# Substitutions in a minibinder against a TetR/AcrR family regulator

The target is a TetR/AcrR family transcriptional regulator C-terminal ligand-binding domain-containing protein.

Target sequence: MESAASELDWDADFFAALRTLTAARVRYFYDHPLERAMTAAANLEHDPVARTAVREVVNDDYLAVLRPLIERAVDTGQLSGDTDTDALLSLLLVTLPHIALAPHIRGLDPLLGLADGDANHAVENAQRLITSLLQPHRTDEQDLRTVI

Starting binder: MDDLQELFELLEEMLDSDDGERAARLEDIKALVSALGEAYESDEDEDPAEKFEGGWFARFAEALLEAFETSEGGDDTLRRFVKRVEEAL

Predicted structure:
């Protein structure tokens, strides 16, 4: 695939596109240590005015990207029509920042061991997490239900 | 990203400067962050994933600076932020 971030990838295969986005999110902070350090420092901010303002911007930016993608995946039949879009988005708002930072913060994710290996190890386990999160909403088995 | 390194160095210089110079330095830093956000959004040749990360970070940085400017004890808060960044590097 010549470009993993092509807009057409989302319409053709939402799950493959999301796995590619996940890999890009994880790899980004390996190559951008100063941006990583600034993001991690902001997440430890204790001043309530600063913490609230930053969180609102981060959430708004994630939602602006993810909401239309999830809605199109439902509309194109790649995600179940039953999908609780807000609940899924809530989980992604927690999960995507976590997988980006956890490889660089020992102990933040003891179950997946995101910090225990190299970037490829972190990508593989982050993709495992994202796949498991979305698996219940896949529609591939919808066609099989009409036969059974 | 050379521009992000420049931003961090400007923050450190602002914190070391005299009180009379800090407001002007802060305005210069905010202008740099705004220009970075505009540059990321206008670059149509970049990989969409890289453009997403760059644009997101510029808005994040802008919000962070605004919050530190408006909070009580903002200088102390920003000094602790810079120290945490250095420790995370």
């Amino acid at each position: 695939m010549e470009s993993a971030a092509s807009e057409l990838d989302w319409d053709a295969d939402f799950f493959a596109a999301l796995r590619t986005l996940t890999a890009a999110r994880v790899r980004y902070f390996y190559d951008h240590p100063l941006e990583r350090a600034m993001t991690a420092a902001a997440n430890l901010e204790h001043d309530p005015v600063a913490r609230t303002a930053v969180r609102e911007v981060v959430n708004d930016d994630y939602l602006a990207v993810l909401r239309p993608l999830i809605e199109r995946a439902v509309d194109t039949g790649q995600l179940s029509g039953d999908t609780d879009t807000d609940a899924l988005l809530s989980l992604l708002l927690v999960t995507l920042p976590h997988i980006a930072l956890a490889p660089h913060i020992r102990g933040l994710d003891p179950l997946l061991g995101l910090a225990d290996g190299d970037a490829n190890h972190a990508v593989e386990n982050a993709q495992r997490l994202i796949t498991s999160l979305l698996q219940p909403h896949r529609t591939d088995e919808q066609d099989l239900r009409t036969v059974i | 990203m050379d521009d992000l390194q420049e931003l961090f160095e400007l923050l450190e210089e602002m914190l070391d400067s005299d009180d009379g110079e800090r407001a002007a330095r802060l305005e210069d830093i905010k202008a740099l962050v705004s220009a970075l956000g505009e540059a990321y959004e206008s670059d149509e040749d970049e990989d969409p994933a890289e453009k997403f990360e760059g644009g997101w970070f510029a808005r994040f940085a802008e919000a962070l600076l605004e919050a530190f400017e408006t909070s009580e004890g903002g200088d102390d808060t920003l000094r602790r932020f810079v120290k945490r960044v250095e420790e995370a590097l």

All structures and changes in binding described here are computed predictions, unconfirmed by measurement.

## Helix 3 and the ends of the binder

The first variant carries F8Y, A67T and F68R, and its predicted interaction with the target suffers. In the parent, binder F8 rests on target L34, while binder A67 and F68 cover target A50. The variant has no reliably modelled pose. All three substitutions put polar groups against nonpolar surface, which may explain the loss.

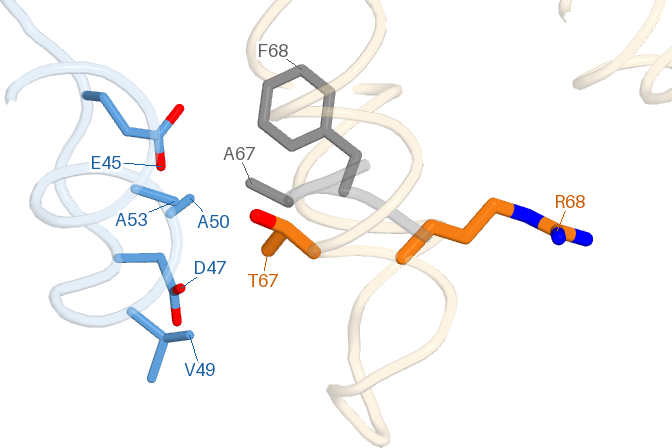
A67T and F68R near target E45, V49 and A50, with old side chains in gray, new ones in orange and target residues in blue. Throughout, dashed lines are the polar contacts of just the one model drawn; the description keeps to bonds found in a majority of the models.

With F60E and A63K in place, the binder is predicted to fall far short of the parent. Binder F60 lies among target M38, A42, V54 and V58, and binder A63 meets target V57. No dependable pose emerges for the variant, plausibly because burying two charges on this hydrophobic patch means stripping them of water.

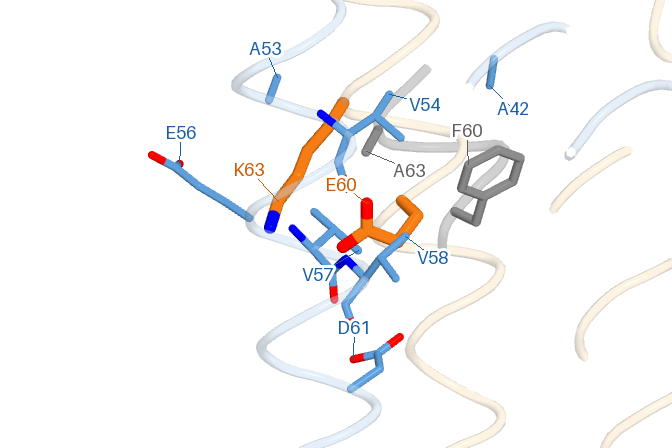
F60E and A63K, laid onto the parent's pose, near target A42, V54, V57 and V58.

E53F with F57D makes no appreciable difference to predicted complex formation, so the parent stays. Binder position 53 trades a salt bridge with target R25 and contact with Y28 for packing on target A5, L21 and R25. Binder F57 lies against target E35 and M38, whereas D57 finds no lasting partner. A gain at one position may be cancelling a loss at the other.

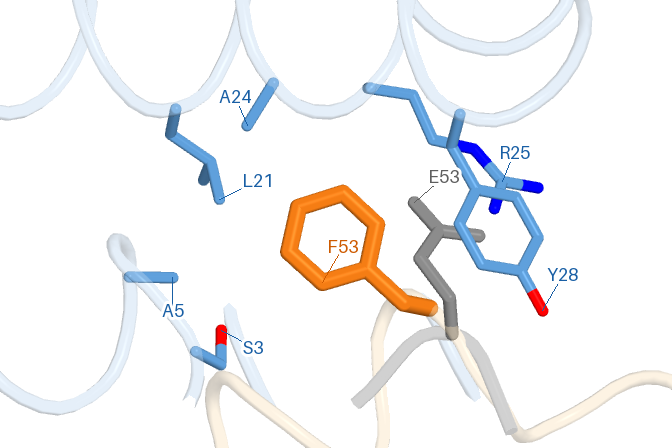
E53F beside target A5, L21, R25 and Y28.

The modelled interaction suffers heavily in the variant carrying L7I, D47G and L89K. Binder L7 and D47 have no consistent target contacts in the parent, but L89 sits on target P33 and A37. The variant cannot be placed with confidence. Lysine may suit that nonpolar spot poorly, though the other substitutions could also disturb the binder's fold.

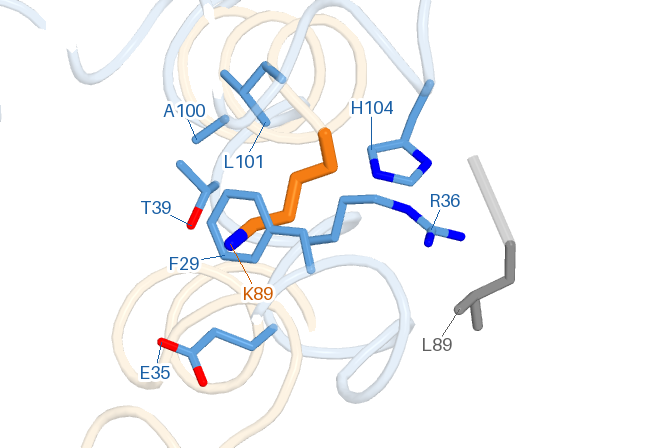
L89K, laid onto the parent's pose, with target F29, E35, R36 and T39.

With E53F and F60L, the binder outperforms the parent in prediction, and both substitutions are carried forward. Binder F53 gives up the glutamate's salt bridge and lies against target R25 and Y28, whose flat groups can suit an aromatic ring. The smaller binder L60 keeps target M38 and V54 but releases A42 and V58. Unlike glutamate, leucine preserves the hydrophobic character of this position. Either substitution could supply the gain.

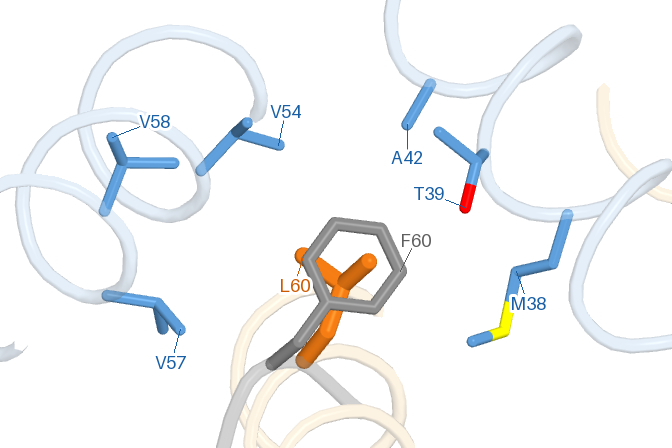
F60L among target M38, A42, V54 and V58.

For L4M with F52M, the computed consequence is a gain in binding, and this variant becomes the parent. Binder position 4 shifts from target L34 and E35 to E35 and M38. Binder F52 touches target M1 and A4, near the chain's tip, while M52 reaches target A4 and the helical residue L21. Flexible methionines may follow these surfaces more closely, although their separate contributions are unknown.

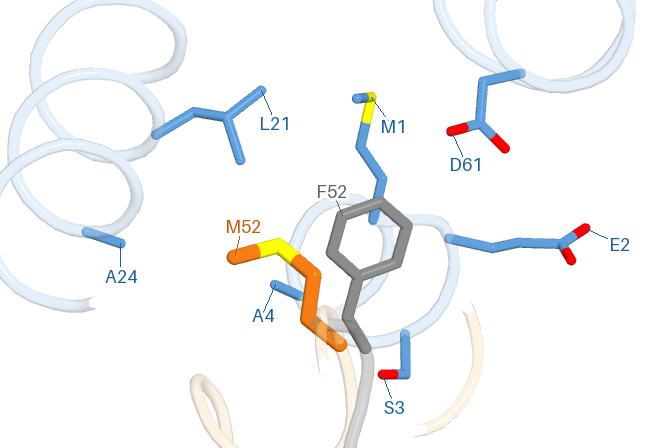
F52M near target M1, A4 and L21.

Predicted binding suffers greatly with M4D, L64V and L89V, and no trustworthy pose remains. In the parent, binder M4 contacts target E35 and M38, binder L64 meets target V54, and binder L89 covers target P33, L34 and A37. Aspartate could be repelled by target E35, and the shorter valines may fail to reach their partners.

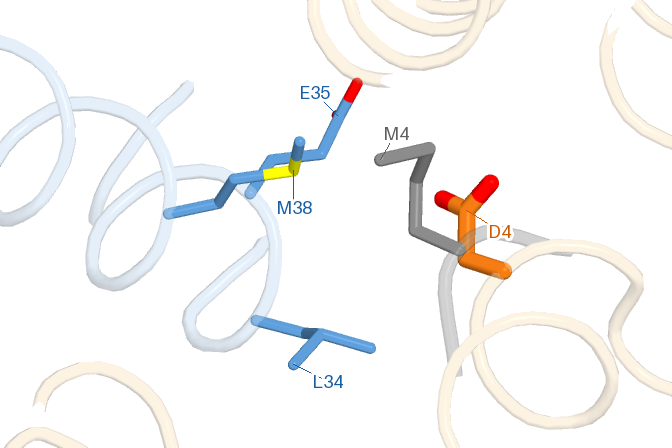
M4D beside target L34, E35 and M38.

## Helix 4 and the adjoining face of helix 3

With L64M, T70F and F81V in place, the binder is expected to underperform the parent by a wide margin. Binder F81 spans target M38, A41 and A42, binder L64 touches target V54, and binder T70 only grazes target V49. The variant's placement is uncertain. Shrinking the ring at 81 could leave a gap over the two target alanines, but the other substitutions may share the cost.

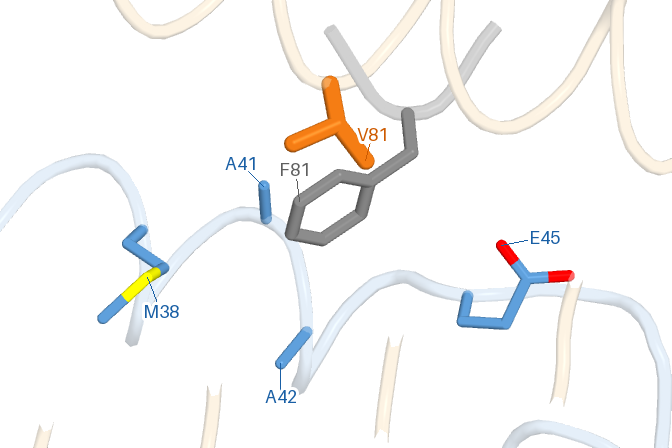
F81V facing target M38, A41 and A42.

F57D with F81Y brings a loss in predicted complex formation. Binder F57 contacts target Y28, F29, E35 and M38, whereas D57 retains only E35, placing two negative charges together. Binder Y81 preserves the phenylalanine's packing and adds a hydrogen bond to the backbone of target M38. The aspartate therefore looks the likelier cause, and neither substitution is kept from this variant.

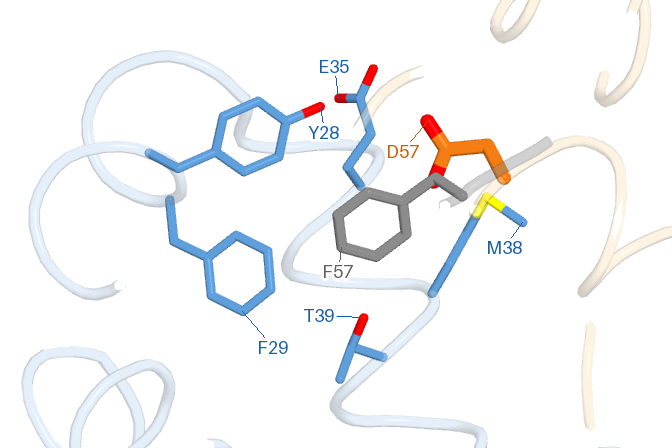
F57D among target Y28, F29, E35 and M38.

The computed interaction between the target and the variant with E50Q and L89V is essentially unaffected, and the parent is retained. Binder Q50 hydrogen-bonds to target H32 as E50 does, so that bond seems not to need a charge. Binder V89 holds target L34 but loses P33 and A37. This tolerance suggests that the earlier heavy loss involving L89V owes more to M4D or L64V.

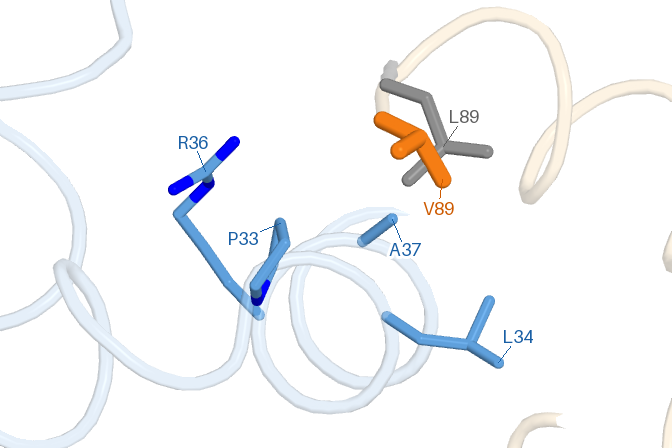
L89V near target P33, L34 and A37.

With W56H, T77N and F81Y, the binder far outperforms the parent in predicted binding, and all three are carried forward. Binder H56 keeps the tryptophan's contact with target V57 and hydrogen bond to D61, and adds packing on target V58 and D61. Binder Y81 again bonds to the backbone of target M38 while covering A41 and A42. Binder T77 rests on target D47, whereas N77 merely brushes it and E45. Both new rings combine packing with a hydrogen bond, a plausible source of the gain, though no substitution is tested alone.

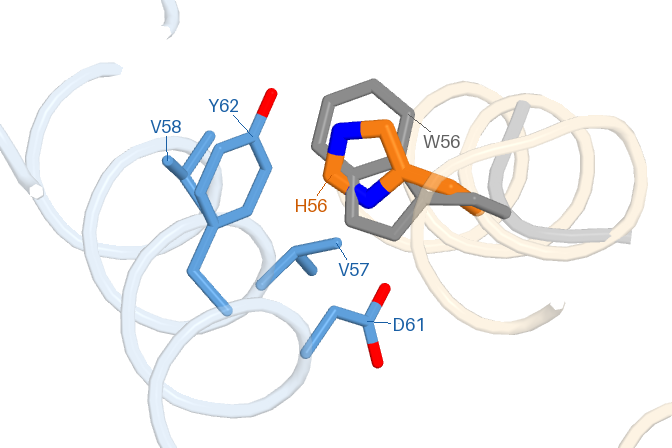
W56H beside target V57, V58 and D61.

## The start of helix 3 and position 57

The predicted consequence of P48G with A49L is weaker binding. Binder G48 loses the proline's faint contact with target V65. Binder A49 only skims target L21 and V65, while L49 presses against target A4, A5 and L21, and binder M52 loses target R25. The added bulk may displace a neighbour, or glycine may loosen the start of the helix.

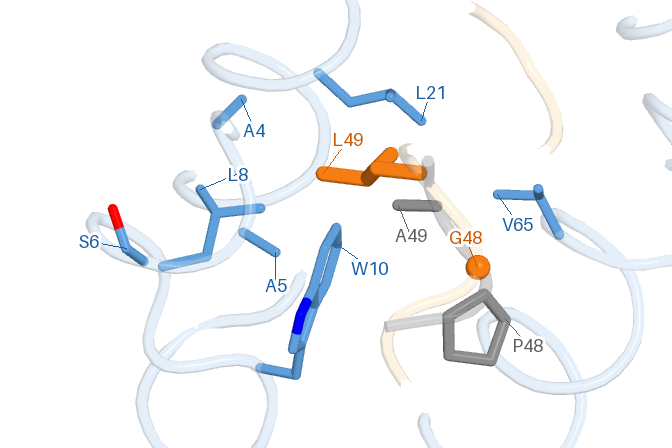
A49L and P48G near target A4, A5, L21 and V65.

The modelled interaction also suffers with E9D, A49L and F57D. Binder position 9 has no steady partner before or after, and binder L49 now reaches target W10, L21 and A24. Binder D57 gains a salt bridge with target R25 and a hydrogen bond to T39, but leaves target Y28 and F29 and sits close to the acidic E35. The new polar bonds apparently fail to repay the variant's combined costs.

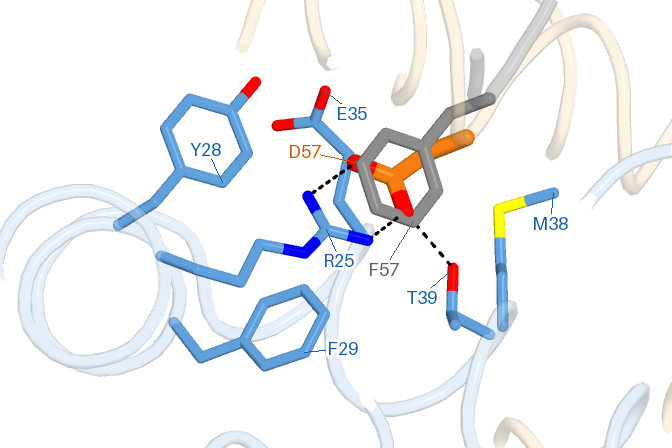
F57D with target R25, Y28, F29, E35 and T39.

With only A49L and F57D, the binder still underperforms the parent in prediction, so the loss does not require E9D. Binder L49 contacts target A5 and A24. Binder D57 exchanges aromatic packing for a hydrogen bond to target Y28 and again lies near E35. As in both other A49L variants, binder M52 loses target R25, so either substitution may be responsible.

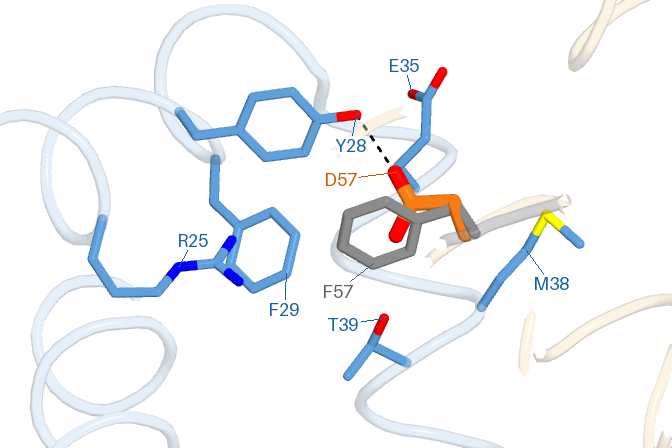
F57D near target Y28, F29 and E35.

## Ring side chains along helices 3 and 4

H56Y with Y81F produces a large loss in computed binding. Binder Y56 still lies on target V57, V58 and D61, and binder F81 still covers target A41 and A42. However, the hydrogen bonds to target D61 and the M38 backbone both disappear. With the packing partners of both rings unchanged, these bonds appear important, although their individual shares cannot be separated.

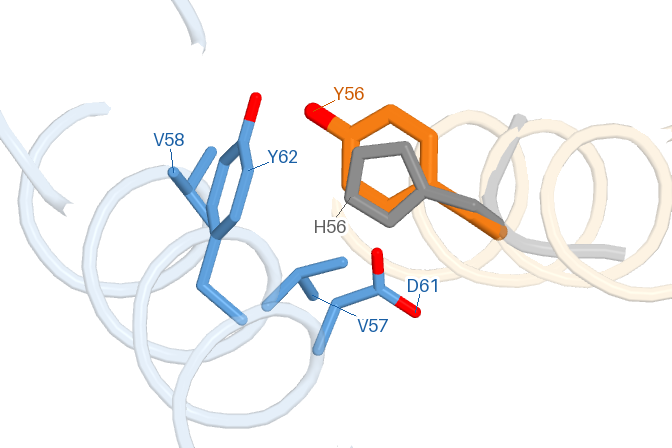
H56Y facing target V57, V58 and D61.

The predicted interaction suffers severely with P48G and F68W. Binder F68 lies against target E45 and A50, which the larger W68 scarcely touches, and binder G48 again makes no lasting contact. Binder S71 also loses target V49, and binder M52 loses target R25. Tryptophan may fit this edge poorly, but P48G appears in an earlier loss too and could contribute.

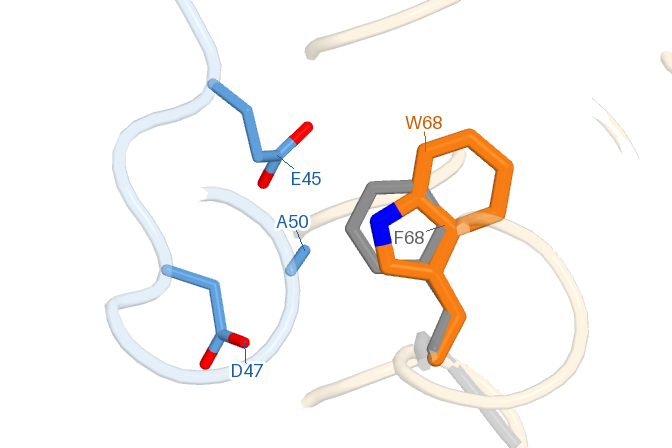
F68W near target E45, D47 and A50.

## The whole interface

The best design overall carries L4M, F52M, E53F, W56H, F60L, T77N and F81Y. Its interface is confidently modelled, and it is predicted to bind far better than the starting binder.

Final binder: MDDMQELFELLEEMLDSDDGERAARLEDIKALVSALGEAYESDEDEDPAEKMFGGHFARLAEALLEAFETSEGGDDNLRRYVKRVEEAL

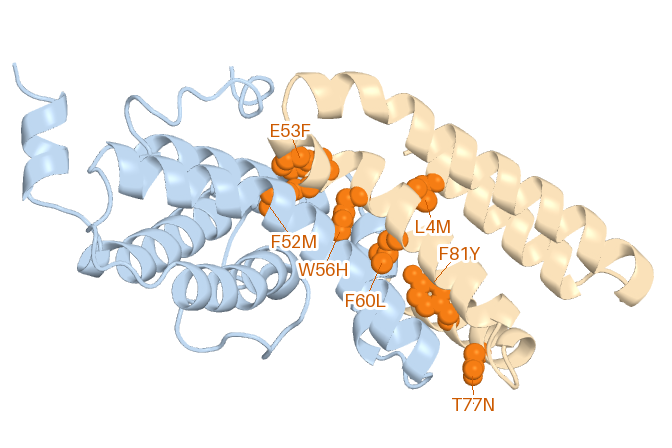
The final complex, with the target in pale blue, the binder in pale orange and side chains that differ from the start as orange spheres.

The predictions favor a largely hydrophobic face on binder helix 3. A flexible M52 and an aromatic F53 cover the area around target L21 and R25, and the ring of binder F57 meets target Y28 and F29. Binder leucines 60 and 64 sit on target V54, with binder A63, A67 and F68 continuing toward target A50. Nonpolar side chains at binder positions 4, 8, 85 and 89 cover the target stretch from P33 to M38, and valine is tolerated at 89.

They also favor rings that both pack and hydrogen-bond: binder H56 for target D61, and binder Y81 for the target M38 backbone. Binder R59 and R84 form salt bridges with target D61 and E45, although neither arginine is varied.

Because the substitutions come in groups, the things to avoid are inferred. The predictions disfavor charges on the nonpolar contacts at binder positions 60, 63, 68 and 89, and aspartate at binder 4 or 57, close to target E35. They also weigh against glycine at binder 48, leucine at 49, tryptophan at 68, a small side chain at 81, and replacements that preserve packing at 56 and 81 while giving up their hydrogen bonds.